Q: What are we starting from?

A: A nanobody and its target, a MoaD/ThiS family protein from a Thermoprotei archaeon. All structures and binding effects here come from computation rather than measurement.

Target: MIVNDSSMRLYVRFYARIKEEMGREAVNLNVKGSAMNIIDLLRILSKDKKMRKGTLIDYYLQGKLLIAVNEEIIRRNEEGKLILKDGDIIDIMPLPSGG

Starting binder: QVQLVESGGGLVQAGASLRLSCAASGSISSSSILYMGWYRQAPGKQRELVAAINTVFSTINYADSVKGRFTISRDRAKNMVYLQMNSLKPEDTAVYYCNFELIYSAGGPDSWGQGTQVTVSS

Structure prediction before any mutation:
Amino acid sequence: MIVNDSSMRLYVRFYARIKEEMGREAVNLNVKGSAMNIIDLLRILSKDKKMRKGTLIDYYLQGKLLIAVNEEIIRRNEEGKLILKDGDIIDIMPLPSGG
Amino acid sequence: QVQLVESGGGLVQAGASLRLSCAASGSISSSSILYMGWYRQAPGKQRELVAAINTVFSTINYADSVKGRFTISRDRAKNMVYLQMNSLKPEDTAVYYCNFELIYSAGGPDSWGQGTQVTVSS
Repeated sequence: MIVNDSSMRLYVRFYARIKEEMGREAVNLNVKGSAMNIIDLLRILSKDKKMRKGTLIDYYLQGKLLIAVNEEIIRRNEEGKLILKDGDIIDIMPLPSGG
Repeated sequence: QVQLVESGGGLVQAGASLRLSCAASGSISSSSILYMGWYRQAPGKQRELVAAINTVFSTINYADSVKGRFTISRDRAKNMVYLQMNSLKPEDTAVYYCNFELIYSAGGPDSWGQGTQVTVSS
């Protein structure tokens, strides 16, 4: 008898100073198939030992991130509501500089 | 090396319209640009973002003070950026600058052109 684990494959891309702070351009994640939103993803990425600890969640808390799922920008109050699905592509970049 | 040249400023009465243009001299690939933006600096104040185009998703951000009155646009073929300013107020008086943030840059814009003066009389 083979027990299949549900898993969700996510492809996350980083841009500009977010890429520099994370130390990589992109990451492929396999996560369990339970409901997971954008905030959950950010927490996982912020604790990944292959990336610089804490920087991504700090940018999020400061309101300095623009996040898209499958090329659709996620509005500020909707990150906790969107449930990610297998094969989703997430883009994470800084908001424009204030000058 | 790329230089940005702003034009289209002037002296106008409150309620008038102006259209600013931004031209890049030199060679820059549009694929290397993350944001194309307009900024302004009033005397004695810090430079602030007015409007920006995100080139990855083609979305636009505006400062709250200009929403509904200003429109940023670009001509992709010519790498030109424009700012249409309607219903101008004396508070819009400033030197206006354009600048680009690059996809590979660690920070925001760090070199600026001369800008173009916009003066709005009451």

Q: How does the binder sit?

A: Numbering runs sequentially along each chain, not by an antibody scheme. The target's tail, P94 to G99, lies along the binder's CDR1, CDR2, CDR3 and framework residues Y39, L49 and W112. CDR2 also covers a patch around target L66, A68, I73 and M93, while CDR3 reaches target A16.

Q: Binder E101, in CDR3, hydrogen-bonds to the side chain and backbone of target S97, and L102 grazes target A16. With E101→Y/L102→I, would the complex be more or less stable?

A: Much less stable, by prediction, with no reliable placement of the binder. Losing the carboxylate that holds S97 is a plausible cause, though both residues change together.

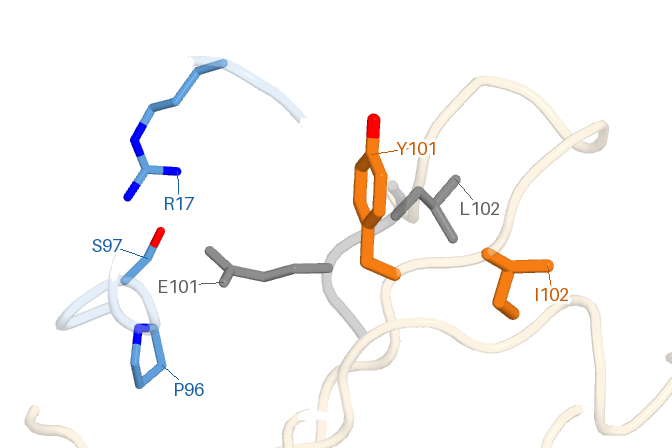
E101→Y/L102→I laid onto the earlier pose near target R17, P96 and S97, with old side chains gray, new ones orange and target residues blue. Only one of the repeated predictions is pictured each time, with dashes for its possible hydrogen bonds; the description keeps to bonds found in a majority of the models.

Q: Binder G108, in CDR3, brushes target R17 and S97. What does G108→N do to the interaction?

A: It is predicted to loosen it, leaving the pose uncertain. A polar amide may find no good partner here.

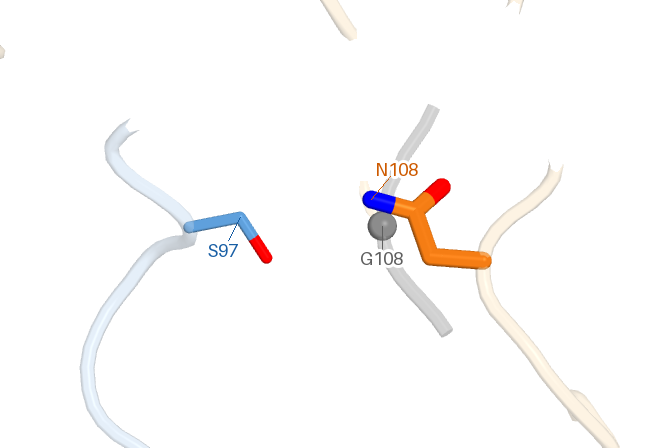
G108→N beside target S97.

Q: Binder L102 grazes target A16, and I103 forms a backbone hydrogen bond with it. How does L102→R/I103→F look for binding?

A: Poor: predicted binding deteriorates, and the binder's position is unclear. Added bulk might disturb the backbone pairing, but neither substitution can be singled out.

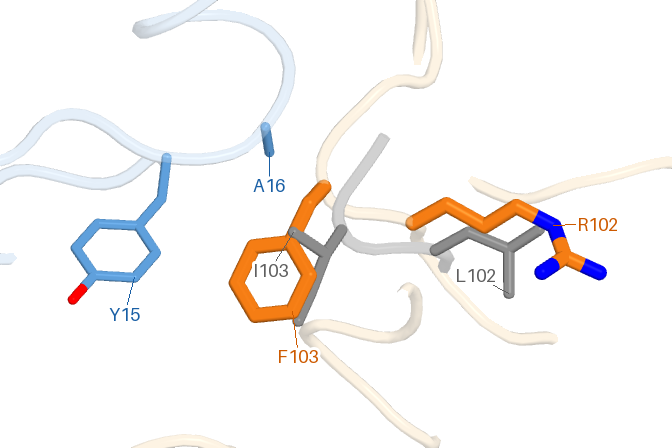
L102→R/I103→F near target Y15 and A16.

Q: How would E101→L alone, at the binder residue bonded to target S97, change the interaction?

A: It is expected to weaken it greatly, with no dependable pose. Leucine cannot accept hydrogen bonds through its side chain, so both variants here suggest that the carboxylate matters.

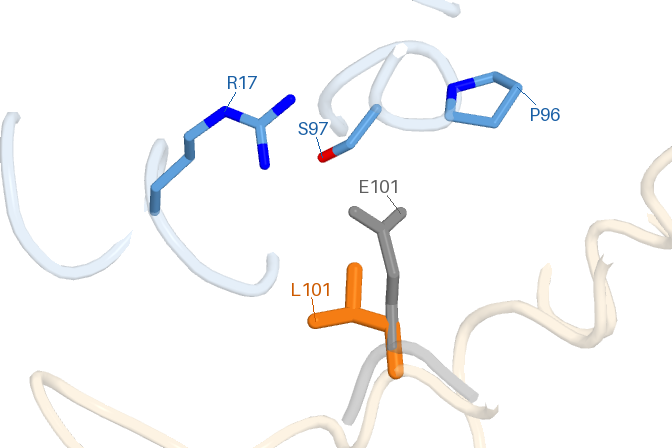
E101→L laid onto the earlier pose near target R17, P96 and S97.

Q: Binder L34, in CDR1, rests against target P94. F57, in CDR2, covers target L66, A68, E71, I73, D91 and M93. What is the outlook for complex formation with L34→F/F57→Q?

A: It is predicted to be disfavoured, and no convincing arrangement emerges. Glutamine may cover that largely nonpolar patch poorly, or phenylalanine may crowd P94.

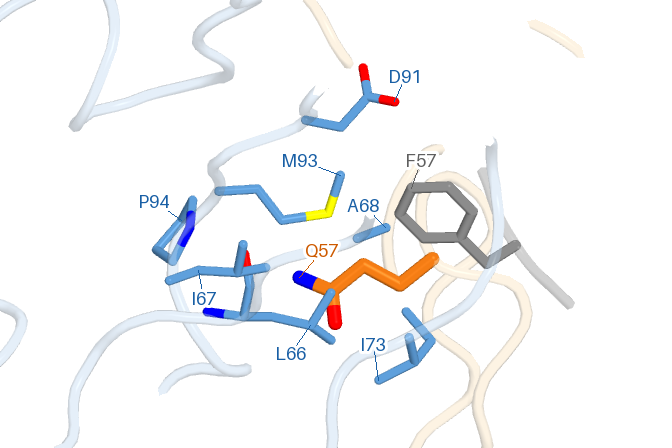
F57→Q laid onto the earlier pose near target L66, A68, I73 and M93.

Q: Binder Y35, in CDR1, hydrogen-bonds to the backbone of target P94 and lies against L95 and P96. Does Y35→V make it bind better?

A: No, predicted binding is far worse, and the pose is unresolved. Valine probably lacks both the reach for that bond and a flat face to lay against proline.

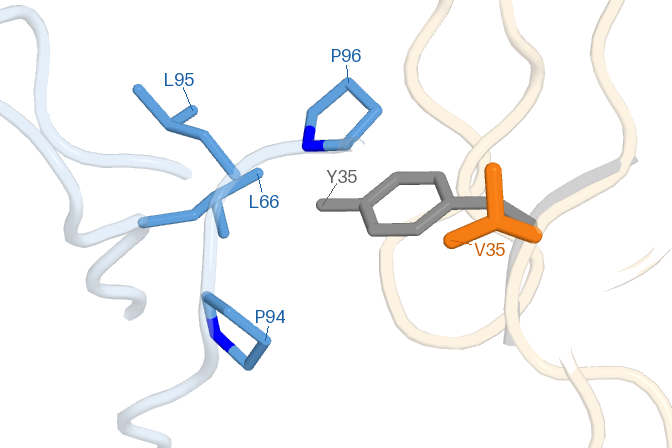
Y35→V laid onto the earlier pose near target P94, L95 and P96.

Q: Binder N61, in CDR2, touches target P96. Would N61→F make the complex more or less stable?

A: More stable, as modelled, making this the best design so far. F61 contacts target L66 and L95 as well as P96, and binder E101 gains a salt bridge to target R17. The ring likely fills a nonpolar corner that asparagine leaves open.

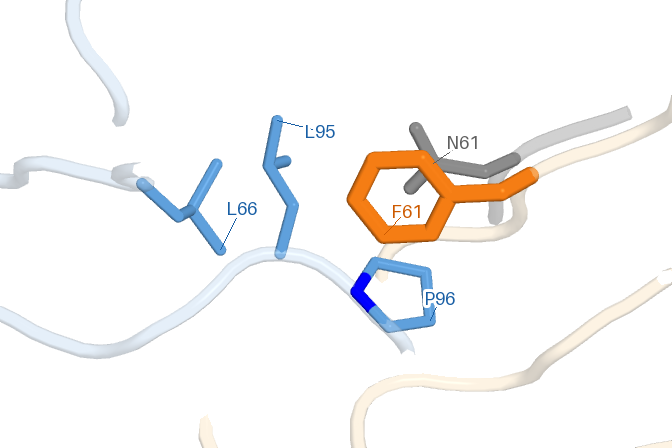
N61→F among target L66, L95 and P96.

Q: With F61 kept, what does Y35→N/T59→S do? Binder Y35 holds target P94 to P96, and T59, in CDR2, touches target I73.

A: It sharply loosens the predicted interaction, and the binder cannot be placed with confidence. This fits a need for tyrosine's ring at 35, although losing threonine's methyl group could contribute.

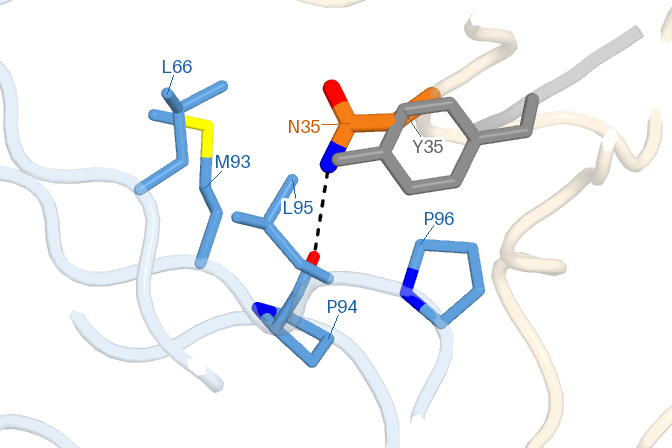
Y35→N near target L66, P94, L95 and P96.

Q: Binder F57 now touches target A68, E71, I73, D91 and M93, while G108 skims R17 and S97. How does F57→L/G108→L look?

A: Promising: predicted binding improves, and both are carried forward. L57 contacts target L66, A68, I73 and M93, dropping the acidic E71 and D91. L108 meets target S97, and binder A106 settles against R17. Binder Y39 and W112 lose target G99, and F61 loses L95. Leucine may match the nonpolar patch more neatly or add useful surface at 108; the credit cannot be divided.

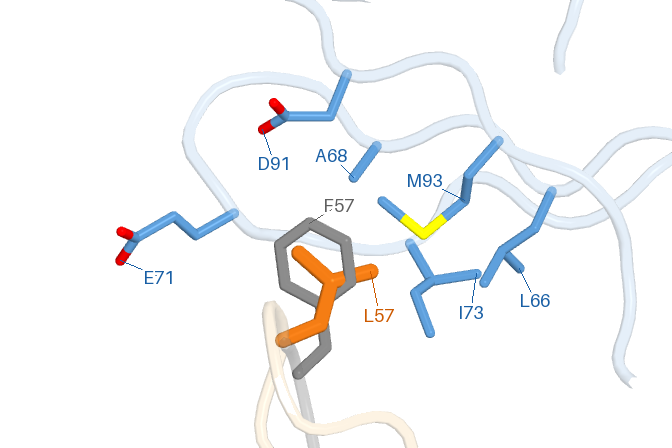
F57→L near target L66, A68, E71, I73, D91 and M93.

Q: How would A106→S change things, given that this CDR3 residue rests on target R17?

A: It likely wouldn't change predicted binding, and alanine stays. Serine only grazes target R17 and E20, suggesting that this edge tolerates a small polar group without rewarding it.

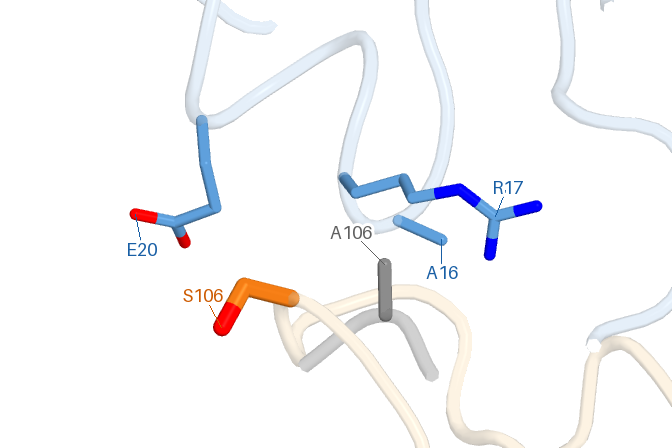
A106→S near target A16, R17 and E20.

Q: Binder N54, in CDR2, has only marginal contact with target L66 and M93. What is predicted for N54→S?

A: Complex formation is predicted to be strongly disfavoured, with no trustworthy pose. Such faint contacts don't explain that. Asparagine may help shape the loop.

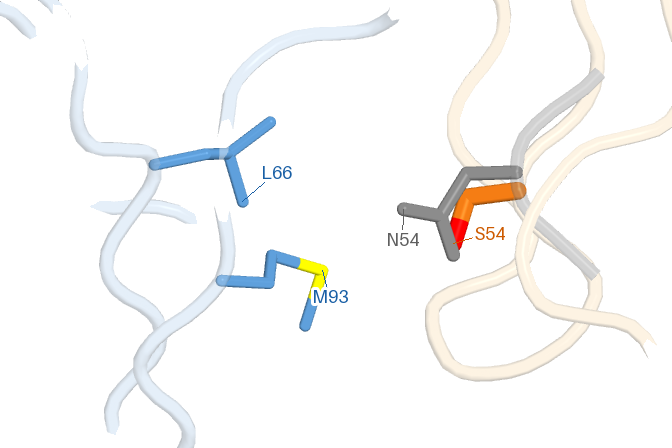
N54→S near target L66 and M93.

Q: Binder Y104, in CDR3, lightly brushes target K19 and E20. Does Y104→H improve binding?

A: Yes, computed binding goes up, and H104 joins the best design so far. It brushes the same residues, so its own contacts offer no explanation. Elsewhere, binder Y39 regains target G99, F61 regains L95, and L49 rests against G98, perhaps reflecting a subtle change in seating.

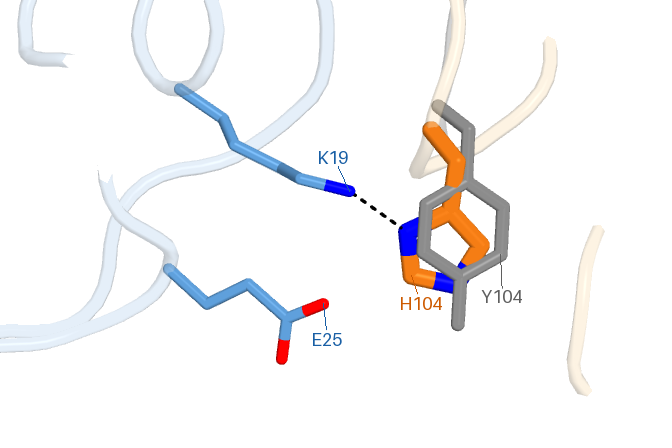
Y104→H near target K19 and E25.

Q: Binder L57 covers target L66, A68, I73 and M93. With L57→D, is the complex more or less stable?

A: Far less stable in the prediction, with the pose in doubt. Aspartate would put a charge against nonpolar side chains, close to the acidic target E71, which is probably costly on both counts.

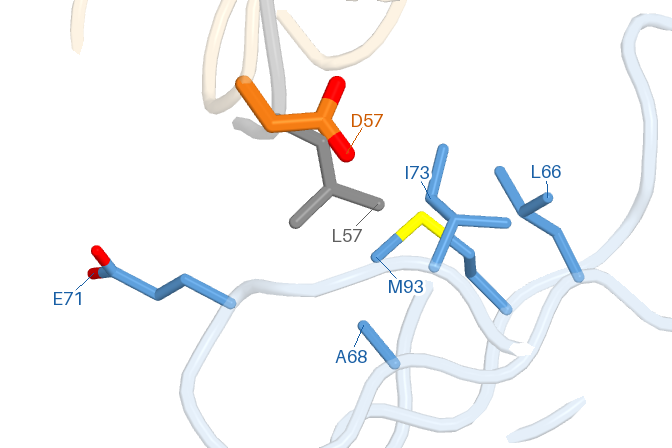
L57→D laid onto the earlier pose near target L66, A68, E71, I73 and M93.

Q: Binder V56, in CDR2, contacts target Y15 and M93, and A106 contacts R17. What does V56→P/A106→D do to the interaction?

A: It is expected to loosen it. P56 keeps Y15 but loses M93, D106 only grazes R17 despite their opposite charges, and binder L57 loses target L66. Proline may distort CDR2, but its effect isn't separated from aspartate's.

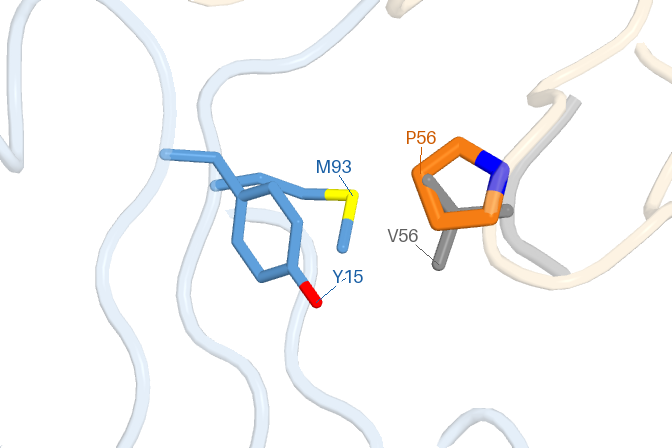
V56→P beside target Y15 and M93.

Q: Binder L57 sits on the patch around target A68, and F61 touches target L66, L95 and P96. How does L57→D/F61→I look?

A: Very poor: modelled binding falls steeply, and no clear pose is found. L57→D alone already does that, so this says little about isoleucine at 61.

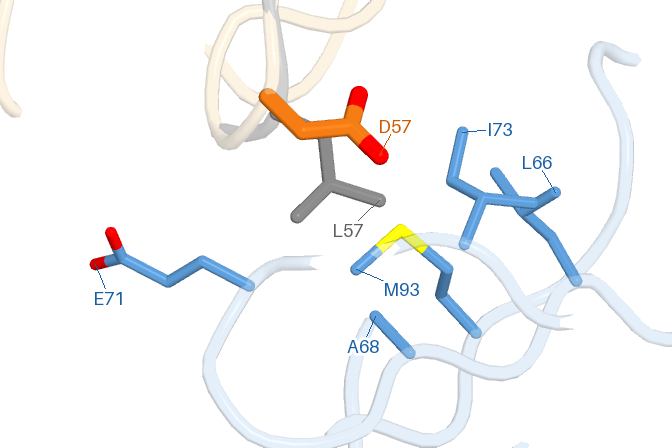
L57→D laid onto the earlier pose near target L66, A68, E71, I73 and M93.

Q: Binder L34 now lies against target Y15 and P94. How would L34→M change the interaction?

A: It would weaken it, according to the prediction. M34 keeps P94 and reaches A16 and M93, but loses Y15. Binder S105 gains a hydrogen bond to target E20, and W112 meets G98. However, binder Y39 loses G99, and L49 loses its contact and backbone hydrogen bond with G98. The longer side chain may shift the binder, trading its hold on the tail for less useful contacts.

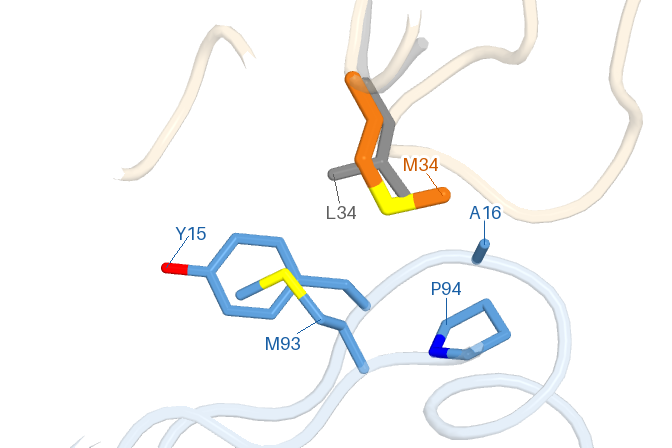
L34→M among target Y15, A16, M93 and P94.

Q: Which design comes out best overall?

A: The one carrying F57→L/N61→F/Y104→H/G108→L. It is predicted to bind far better than the start, with moderate confidence in the modelled interface.

Final binder: QVQLVESGGGLVQAGASLRLSCAASGSISSSSILYMGWYRQAPGKQRELVAAINTVLSTIFYADSVKGRFTISRDRAKNMVYLQMNSLKPEDTAVYYCNFELIHSAGLPDSWGQGTQVTVSS

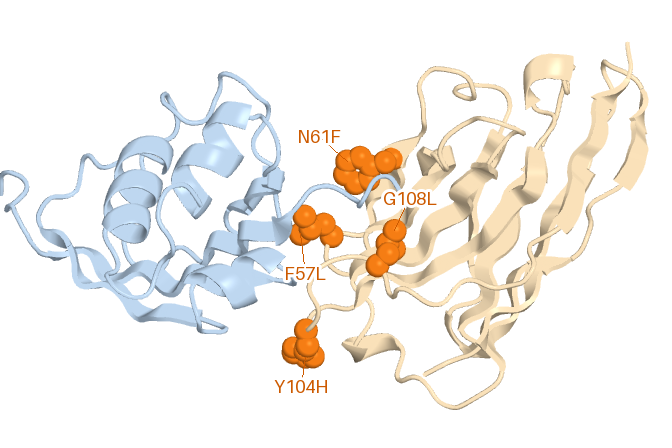
The whole final complex, with the target pale blue, the binder pale orange and side chains that differ from the start as orange spheres.

Q: What does this target want from a binder?

A: The predictions favor a firm hold on its tail: tyrosine at binder 35 for target P94 to P96, glutamate at 101 for S97 and R17, and phenylalanine at 61 for L66, L95 and P96. The best design also keeps backbone hydrogen bonds from binder L49 to target G98 and from I103 to A16.

They favor a nonpolar residue at binder 57 over target L66, A68, I73 and M93, with leucine doing well when paired with leucine at 108. Leucine at 34, asparagine at 54 and histidine at 104 are also preferred, the last two for reasons the contacts leave unclear. Position 106 accepts alanine or serine.

They argue against aspartate at 57, small residues at 35, losing the carboxylate at 101, serine at 54, asparagine at 108, and gaining contacts at the expense of those with the tail.